Engineer: The target is a PLAT domain-containing protein from Flavobacteriaceae.

Target sequence: MKIKSTLILIFSICFVNLSCGQEKVKIITSDNTRLIKVLNNSELIGDNRESDLSVRIYKIDNGSGSGGFPSSEVSHNLLIAISEFDEEPNQNLYEIGPIYKPKFVRWIGEKDNQKEFEIEYGAYENRKYVKLKVNINELKME

Starting minibinder: QLARYRYIATYERVREANGDRLKMTDLTAYREDGSDVNPFLFLGEIPDVPLPEDEDVVTEEFYVERQ

Predicted starting complex, target first:
Amino acid sequence: MKIKSTLILIFSICFVNLSCGQEKVKIITSDNTRLIKVLNNSELIGDNRESDLSVRIYKIDNGSGSGGFPSSEVSHNLLIAISEFDEEPNQNLYEIGPIYKPKFVRWIGEKDNQKEFEIEYGAYENRKYVKLKVNINELKME
Amino acid sequence: QLARYRYIATYERVREANGDRLKMTDLTAYREDGSDVNPFLFLGEIPDVPLPEDEDVVTEEFYVERQ
């Protein structure tokens, strides 16, 4: 029996096992509390992806009692996510709040590379309306 | 530690059939060092402004303290 043939076979088996080593996917938990809250608790209330700018408006519930003591009302934040449609898009995120009972009212239009929209918010007896314009670089009053 | 923000809001009188009201037309905010900050971060903390008797444009300054 030839020892060399046995060593070649053992060597080939070891090589195959090393090639099949399993270090492919790392599963890492995230402790980004804000991102976890946003991903689990946001509601898309406005979405405009026309032309060269994507604008998404999310409403985030701040939880029971977040409207202040002794109120049982819930306050909300709005997140406005903006992205261009380029290969390496510029992106930004704006936050509005805390405010009560926010609603997306309508898209007003687009002017000068800015998308214009209206939101309403506030207590039932005192609703406020704000017109906003947004692009990558700014969020402003109309 | 509380951060203090200086807010400046501009309102214009709007005449309507059931009475005049104020419409907010500009909002800016600054840190204590004078640098700009996103004014909408604390939109719900901006107090109501009473309707002025004679003015068509009102500019008001507010301070907001947040963490």
């Amino acid at each position: 029996m030839k020892i060399k043939s046995t060593l070649i076979l053992i060597f080939s088996i070891c090589f195959v096992n090393l090639s099949c080593g399993q270090e492919k996917v790392k599963i890492i938990t995230s402790d980004n509390t804000r991102l976890i809250k946003v991903l689990n608790n946001s509601e898309l209330i406005g979405d405009n992806r026309e032309s060269d700018l994507s604008v998404r408006i999310y409403k985030i519930d701040n939880g029971s009692g977040s409207g202040g003591f002794p109120s049982s009302e819930v306050s909300h934040n709005l997140l406005i996510a903006i992205s261009e449609f380029d290969e390496e898009p510029n992106q930004n995120l704006y936050e509005i709040g805390p405010i009560y009972k926010p609603k997306f009212v309508r898209w007003i239009g687009e002017k000068d590379n800015q998308k214009e929209f209206e939101i309403e918010y506030g207590a039932y007896e005192n609703r406020k309306y704000v017109k906003l314009k947004v692009n990558i670089n700014e969020l402003k009053m109309e | 530690q509380l951060a203090r923000y200086r807010y400046i809001a501009t309102y214009e009188r709007v005449r309507e059939a059931n009475g005049d009201r104020l419409k907010m037309t500009d909002l800016t905010a600054y840190r204590e060092d004078g640098s700009d900050v996103n004014p909408f971060l604390f939109l719900g903390e901006i107090p109501d402004v009473p309707l002025p008797e004679d003015e068509d444009v009102v500019t008001e300054e507010f301070y907001v303290e947040r963490q």

Analyst: Every structure and binding outcome here comes from computation, not experiment.

Engineer: The first round is T25L+N38R+L41S on the binder. What do the original residues touch?

Analyst: That is unknown, since the start has no reliably predicted placement on the target. The variant underperforms in silico and is also unplaced, so contacts offer no explanation. The start remains the working design.

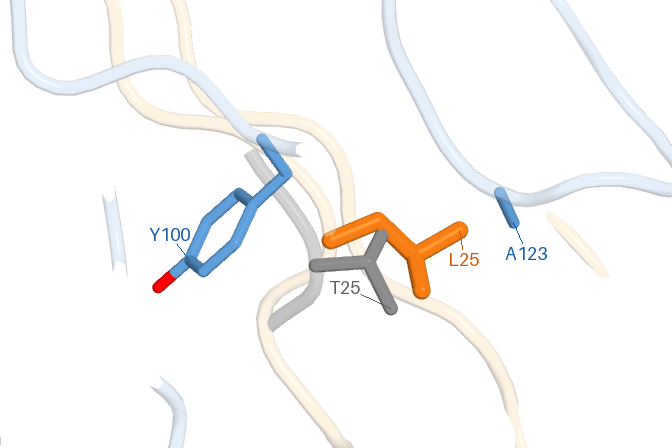
T25L near target Y100 and A123, with the old side chain gray, the new one orange and target residues blue. Here and below, any dashes link polar atoms that lie close in one sampled model; the text counts only contacts that most of the models share.

Engineer: What about F42H, in the binder's helix?

Analyst: F42 has no dependable contacts either. Histidine performs about the same in silico, still without a settled position, and is not kept.

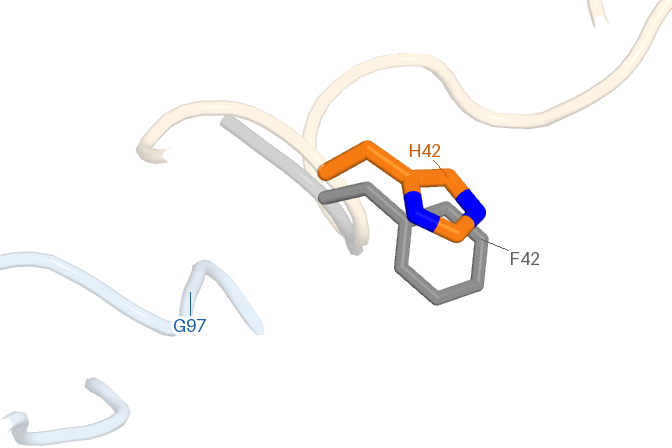
F42H with target G97.

Engineer: And Y7A, in the first strand?

Analyst: Y7's partners are equally uncertain. This variant outperforms the start in silico by a wide margin and becomes the working design. The binder now docks convincingly, yet A7 makes no consistent target contact. Removing the bulky ring may help indirectly, through the binder's own shape.

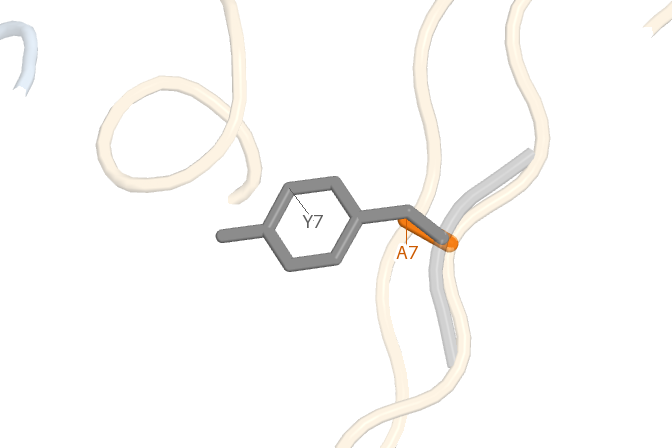
Y7A, with no target residue close enough to show.

Engineer: What does D48E do?

Analyst: D48, in a binder loop, only grazes target N126 and K128. In silico, glutamate underperforms badly, so aspartate stays. The docking becomes uncertain although the charge is unchanged. Perhaps the loop needs the shorter side chain, but such light contacts don't explain the loss.

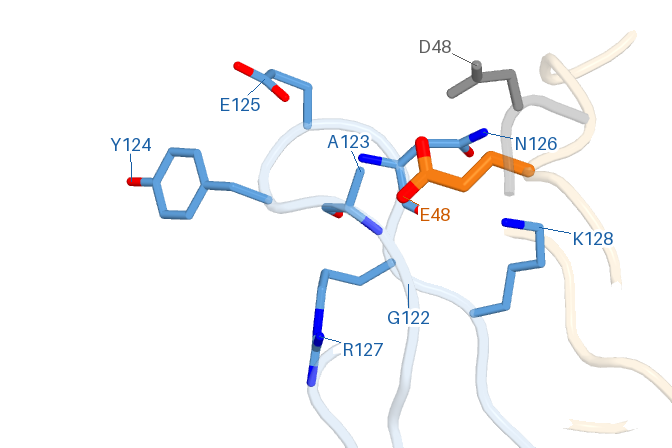
D48E beside the target's G122 to K128 stretch.

Engineer: How about M24L+D26L+F40V?

Analyst: M24, in the binder's second strand, pairs its backbone with target Y129 and rests against V130 and M141. D26 brushes M141. Helix residue F40 nestles among target I96, L132, L139, K140 and M141, with a backbone hydrogen bond to G97. The combination underperforms heavily in silico and is dropped. No reliable placement survives, and the blame can't be assigned to any single substitution.

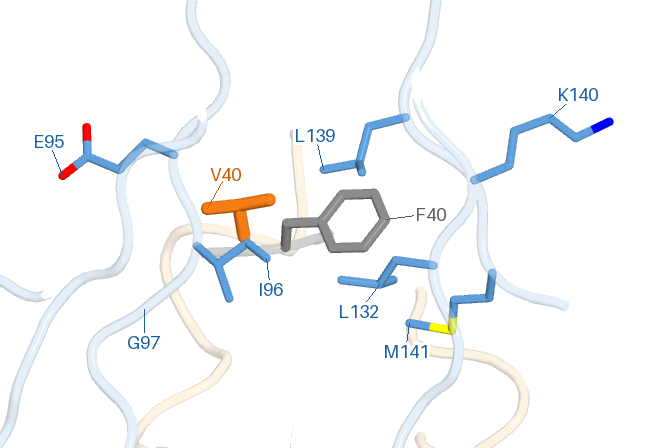
F40V with target I96, G97, L132, L139, K140 and M141.

Engineer: Then F40G by itself?

Analyst: That removes the ring from the same largely hydrophobic patch. The variant falls far behind, underperforming in silico with no clear docking, and F40 stays. Glycine leaves nothing to pack and tends to destabilize helices, and either could matter.

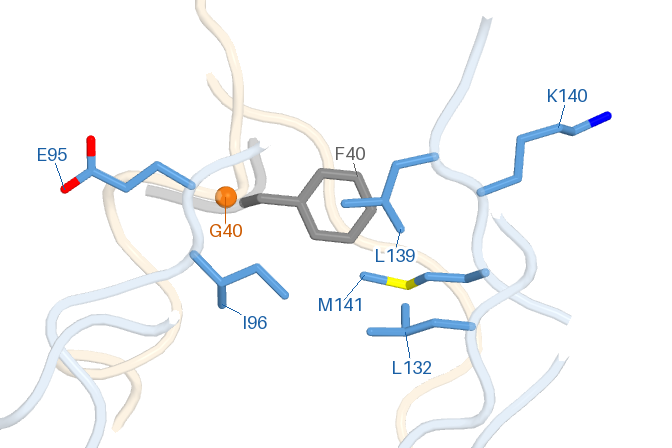
F40G with target I96, L132, L139, K140 and M141.

Engineer: What happens with F42M?

Analyst: Binder F42 now lightly touches target G97. Methionine underperforms sharply in silico and is discarded. The complex becomes uncertain, which that faint contact can't account for. The ring may support the binder's own fold.

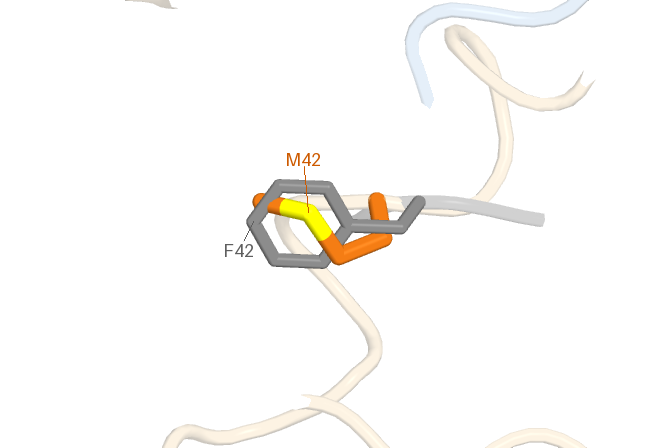
F42M, with no target residue within drawing range.

Engineer: And N38Y?

Analyst: N38, in the loop before the binder's helix, just reaches target E95. Here the variant underperforms greatly in silico, so N38 remains. Tyrosine leaves no trustworthy placement. Asparagine often caps the start of a helix, a possible role that target contacts wouldn't reveal.

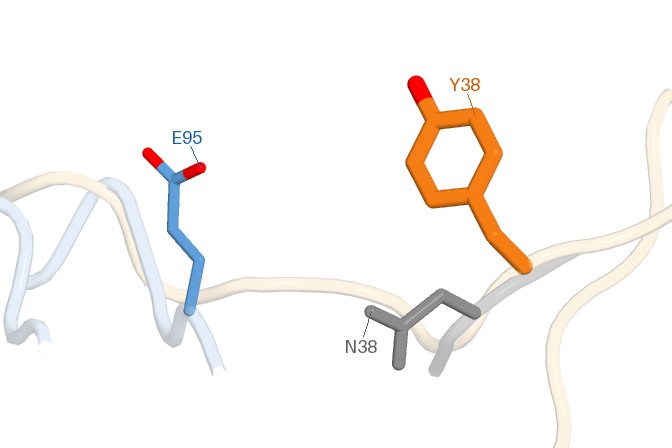
N38Y with target E95.

Engineer: What about F40A?

Analyst: It trims the ring lying against target I96, L132, L139, K140 and M141 to a methyl group. In silico it underperforms severely and is set aside, with the docking unresolved. Alanine suits helices, so lost packing seems a likelier cause than flexibility, at least in this working design.

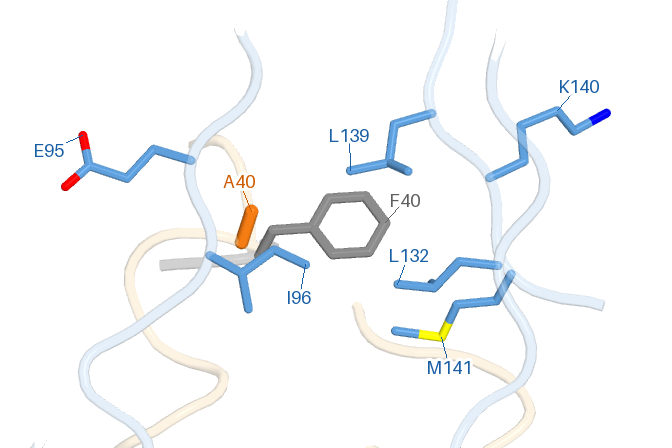
F40A with target I96, L132, L139, K140 and M141.

Engineer: How does K23L fare?

Analyst: K23, on the binder's second strand, lies against target Y129 and K131, putting positive charges close together. Leucine outperforms it in silico and joins the working design. L23 contacts target E118, Y129, V130 and K131, probably keeping the packing while relieving repulsion.

The binder also shifts. Its M24 gains a backbone hydrogen bond with target K131, T25 settles against K131, and R21 approaches the like-charged target R106. Binder Y11 leaves target K128, R21 loses its salt bridge to target E120, and binder L22 stops pairing with target Y129.

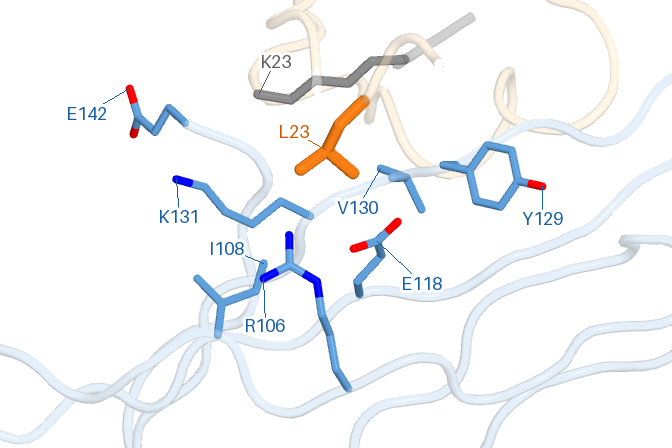
K23L with target E118, Y129, V130 and K131 among its neighbors.

Engineer: And G44V, in the helix?

Analyst: Binder G44 scarcely meets target I99. The valine variant outperforms in silico and is carried forward. V44 packs against I99, and binder I46 gains contact with target K128. A nonpolar side chain plausibly fills space beside the target loop that glycine leaves empty.

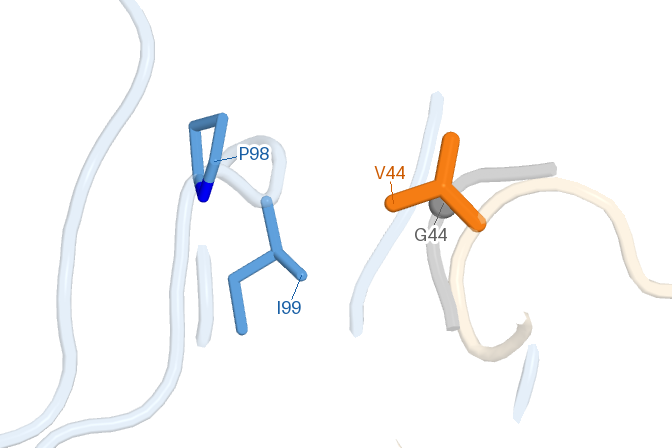
G44V with target P98 and I99.

Engineer: What does D26N change?

Analyst: Binder D26 now hydrogen-bonds backbone to backbone with target M141 and sits against E142. The result in silico is essentially a tie, so D26 stays. Asparagine retains both contacts, suggesting that the charge matters little here.

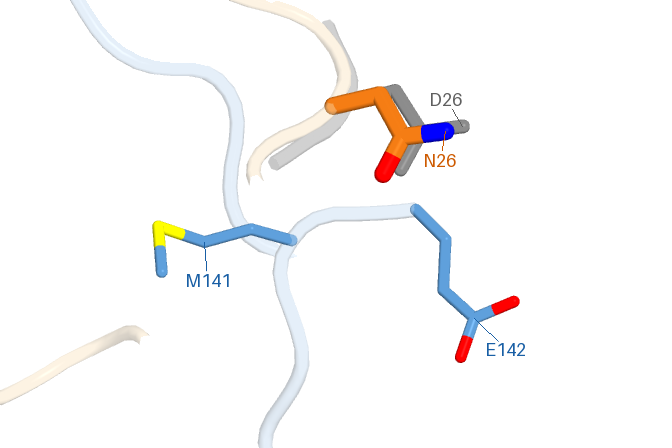
D26N with target M141 and E142.

Engineer: How about R21V+L23W+F40Q?

Analyst: Binder R21 forms a salt bridge with target E118, leans on Y129 and lies near R106. L23 covers target E118 and Y129 through K131, while F40 occupies its hydrophobic patch. Together the substitutions underperform drastically in silico, and none is kept. The binder has no dependable placement. A lost salt bridge, an oversized tryptophan or a polar glutamine could each contribute.

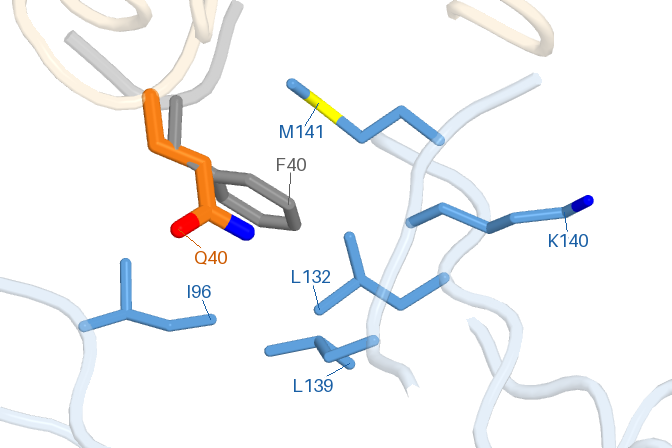
F40Q with target I96, L132, L139, K140 and M141.

Engineer: And E16D+D26N+I46T?

Analyst: Binder loop residue E16 has no lasting target contact. D26 meets target M141 and E142, and I46, in another binder loop, rests on target K128. This set outperforms in silico and becomes the working design.

D16 forms a salt bridge with target R106. T46 hydrogen-bonds to target Y121 and makes a backbone hydrogen bond to K128. N26 keeps E142 but loses the M141 bond. Binder N18 and V44 also gain packing on target V105 and Y100, respectively. D26N alone made little difference, so the new polar contacts at 16 and 46 are the likelier contributors, though neither is isolated.

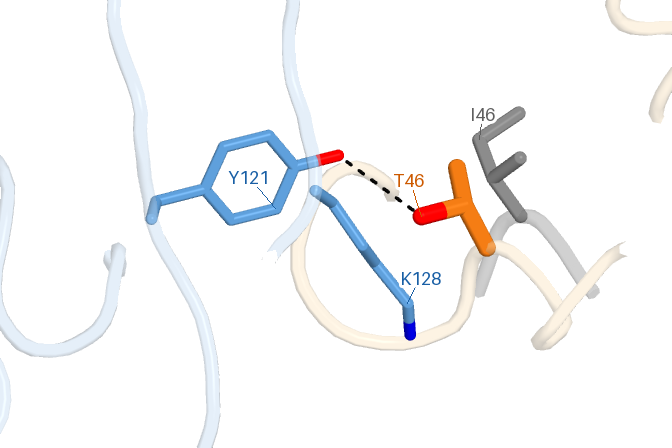
I46T with target Y121 and K128.

Engineer: What does F40T do on this design?

Analyst: F40 still contacts target I96, L132, L139, K140 and M141. Threonine runs about level in silico, and F40 is retained. T40 touches only M141, while binder L27 gains backbone pairing with that residue. Binder V44, T46 and D48 lose their packing on target Y100, hydrogen bond to Y121 and salt bridge to K128, respectively.

The contacts don't fully explain the tie. The interface may now have enough support elsewhere to tolerate losing the ring, so the earlier glycine and alanine results may depend on their background.

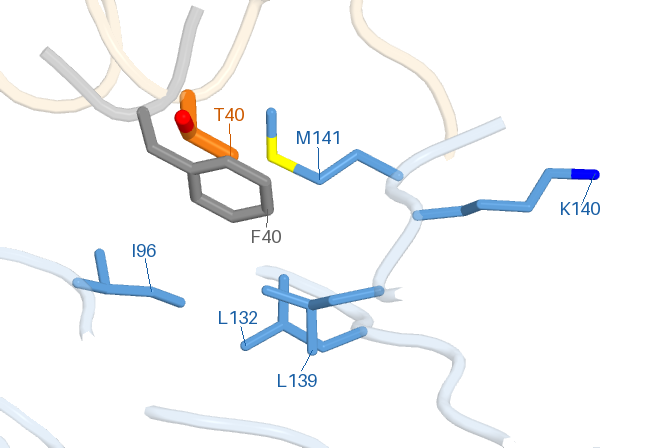
F40T with target I96, L132, L139, K140 and M141.

Engineer: And T25I?

Analyst: T25, on the binder's pairing strand, lies against target K131. Isoleucine underperforms by a large margin in silico and is rejected. The docking is no longer reliable. Both side chains suit strands, so the extra bulk or missing hydroxyl may be responsible.

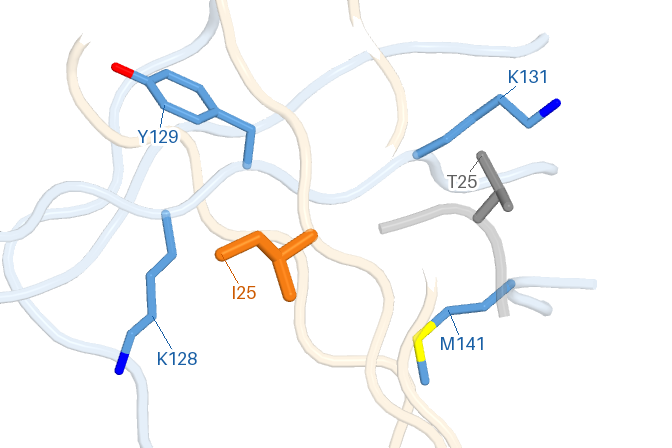
T25I with target K128, Y129, K131 and M141.

Engineer: What about D16Y?

Analyst: Binder D16 holds the salt bridge to target R106. In silico, tyrosine underperforms, so D16 stays. Y16 hydrogen-bonds to target R106 and E118 and packs against R106. Meanwhile binder N18 leaves target V105, and binder R21 no longer sits close to R106. The new contacts apparently don't make up for the lost charge pair and loop packing.

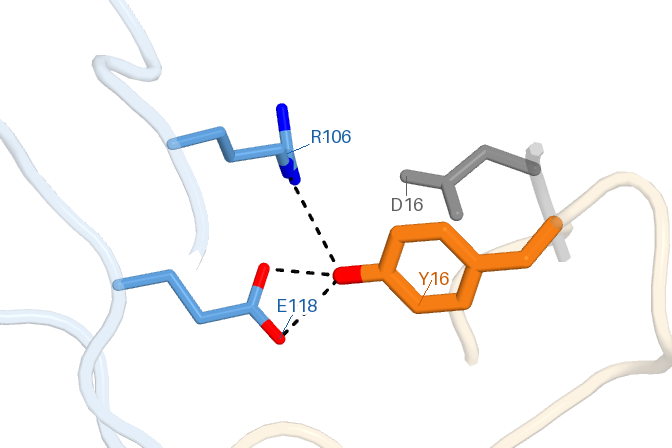
D16Y with target R106 and E118.

Engineer: Which design comes out best overall?

Analyst: The one carrying Y7A+E16D+K23L+D26N+G44V+I46T. It far outperforms the start in silico and has a confidently predicted interface.

Final sequence: QLARYRAIATYERVRDANGDRLLMTNLTAYREDGSDVNPFLFLVETPDVPLPEDEDVVTEEFYVERQ

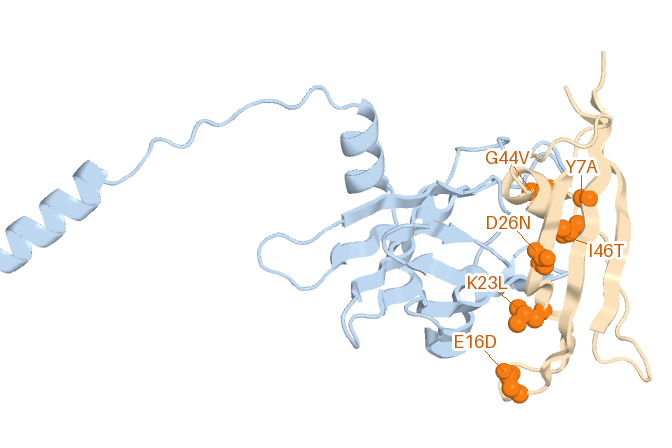
The final complex, with the target pale blue, the binder pale orange and side chains that differ from the start as orange spheres.

Engineer: So what does this target want from a binder?

Analyst: The predictions favor a strand that pairs with target Y129 and K131 through binder M24's backbone, flanked by nonpolar leucine at 23 and small, polar threonine at 25. They also favor a helix offering hydrophobic side chains: F40 for the patch around target I96, L132, L139 and M141, and V44 for the P98 to Y100 loop. Threonine is tolerated at 40 in the final design, with fewer contacts.

Around that core, the modelled interface pairs binder D16 with target R106, binder R21 with target E118, and binder D48 with target K128, while binder T46 hydrogen-bonds to target Y121. Binder position 26 accepts aspartate or asparagine.

The predictions argue against lysine at binder position 23, isoleucine at 25, tyrosine at 16 and, in the earlier design, glycine or alanine at 40. Positions with little target contact matter too: alanine is favored at 7, while N38Y, F42M and D48E each come at a large predicted cost.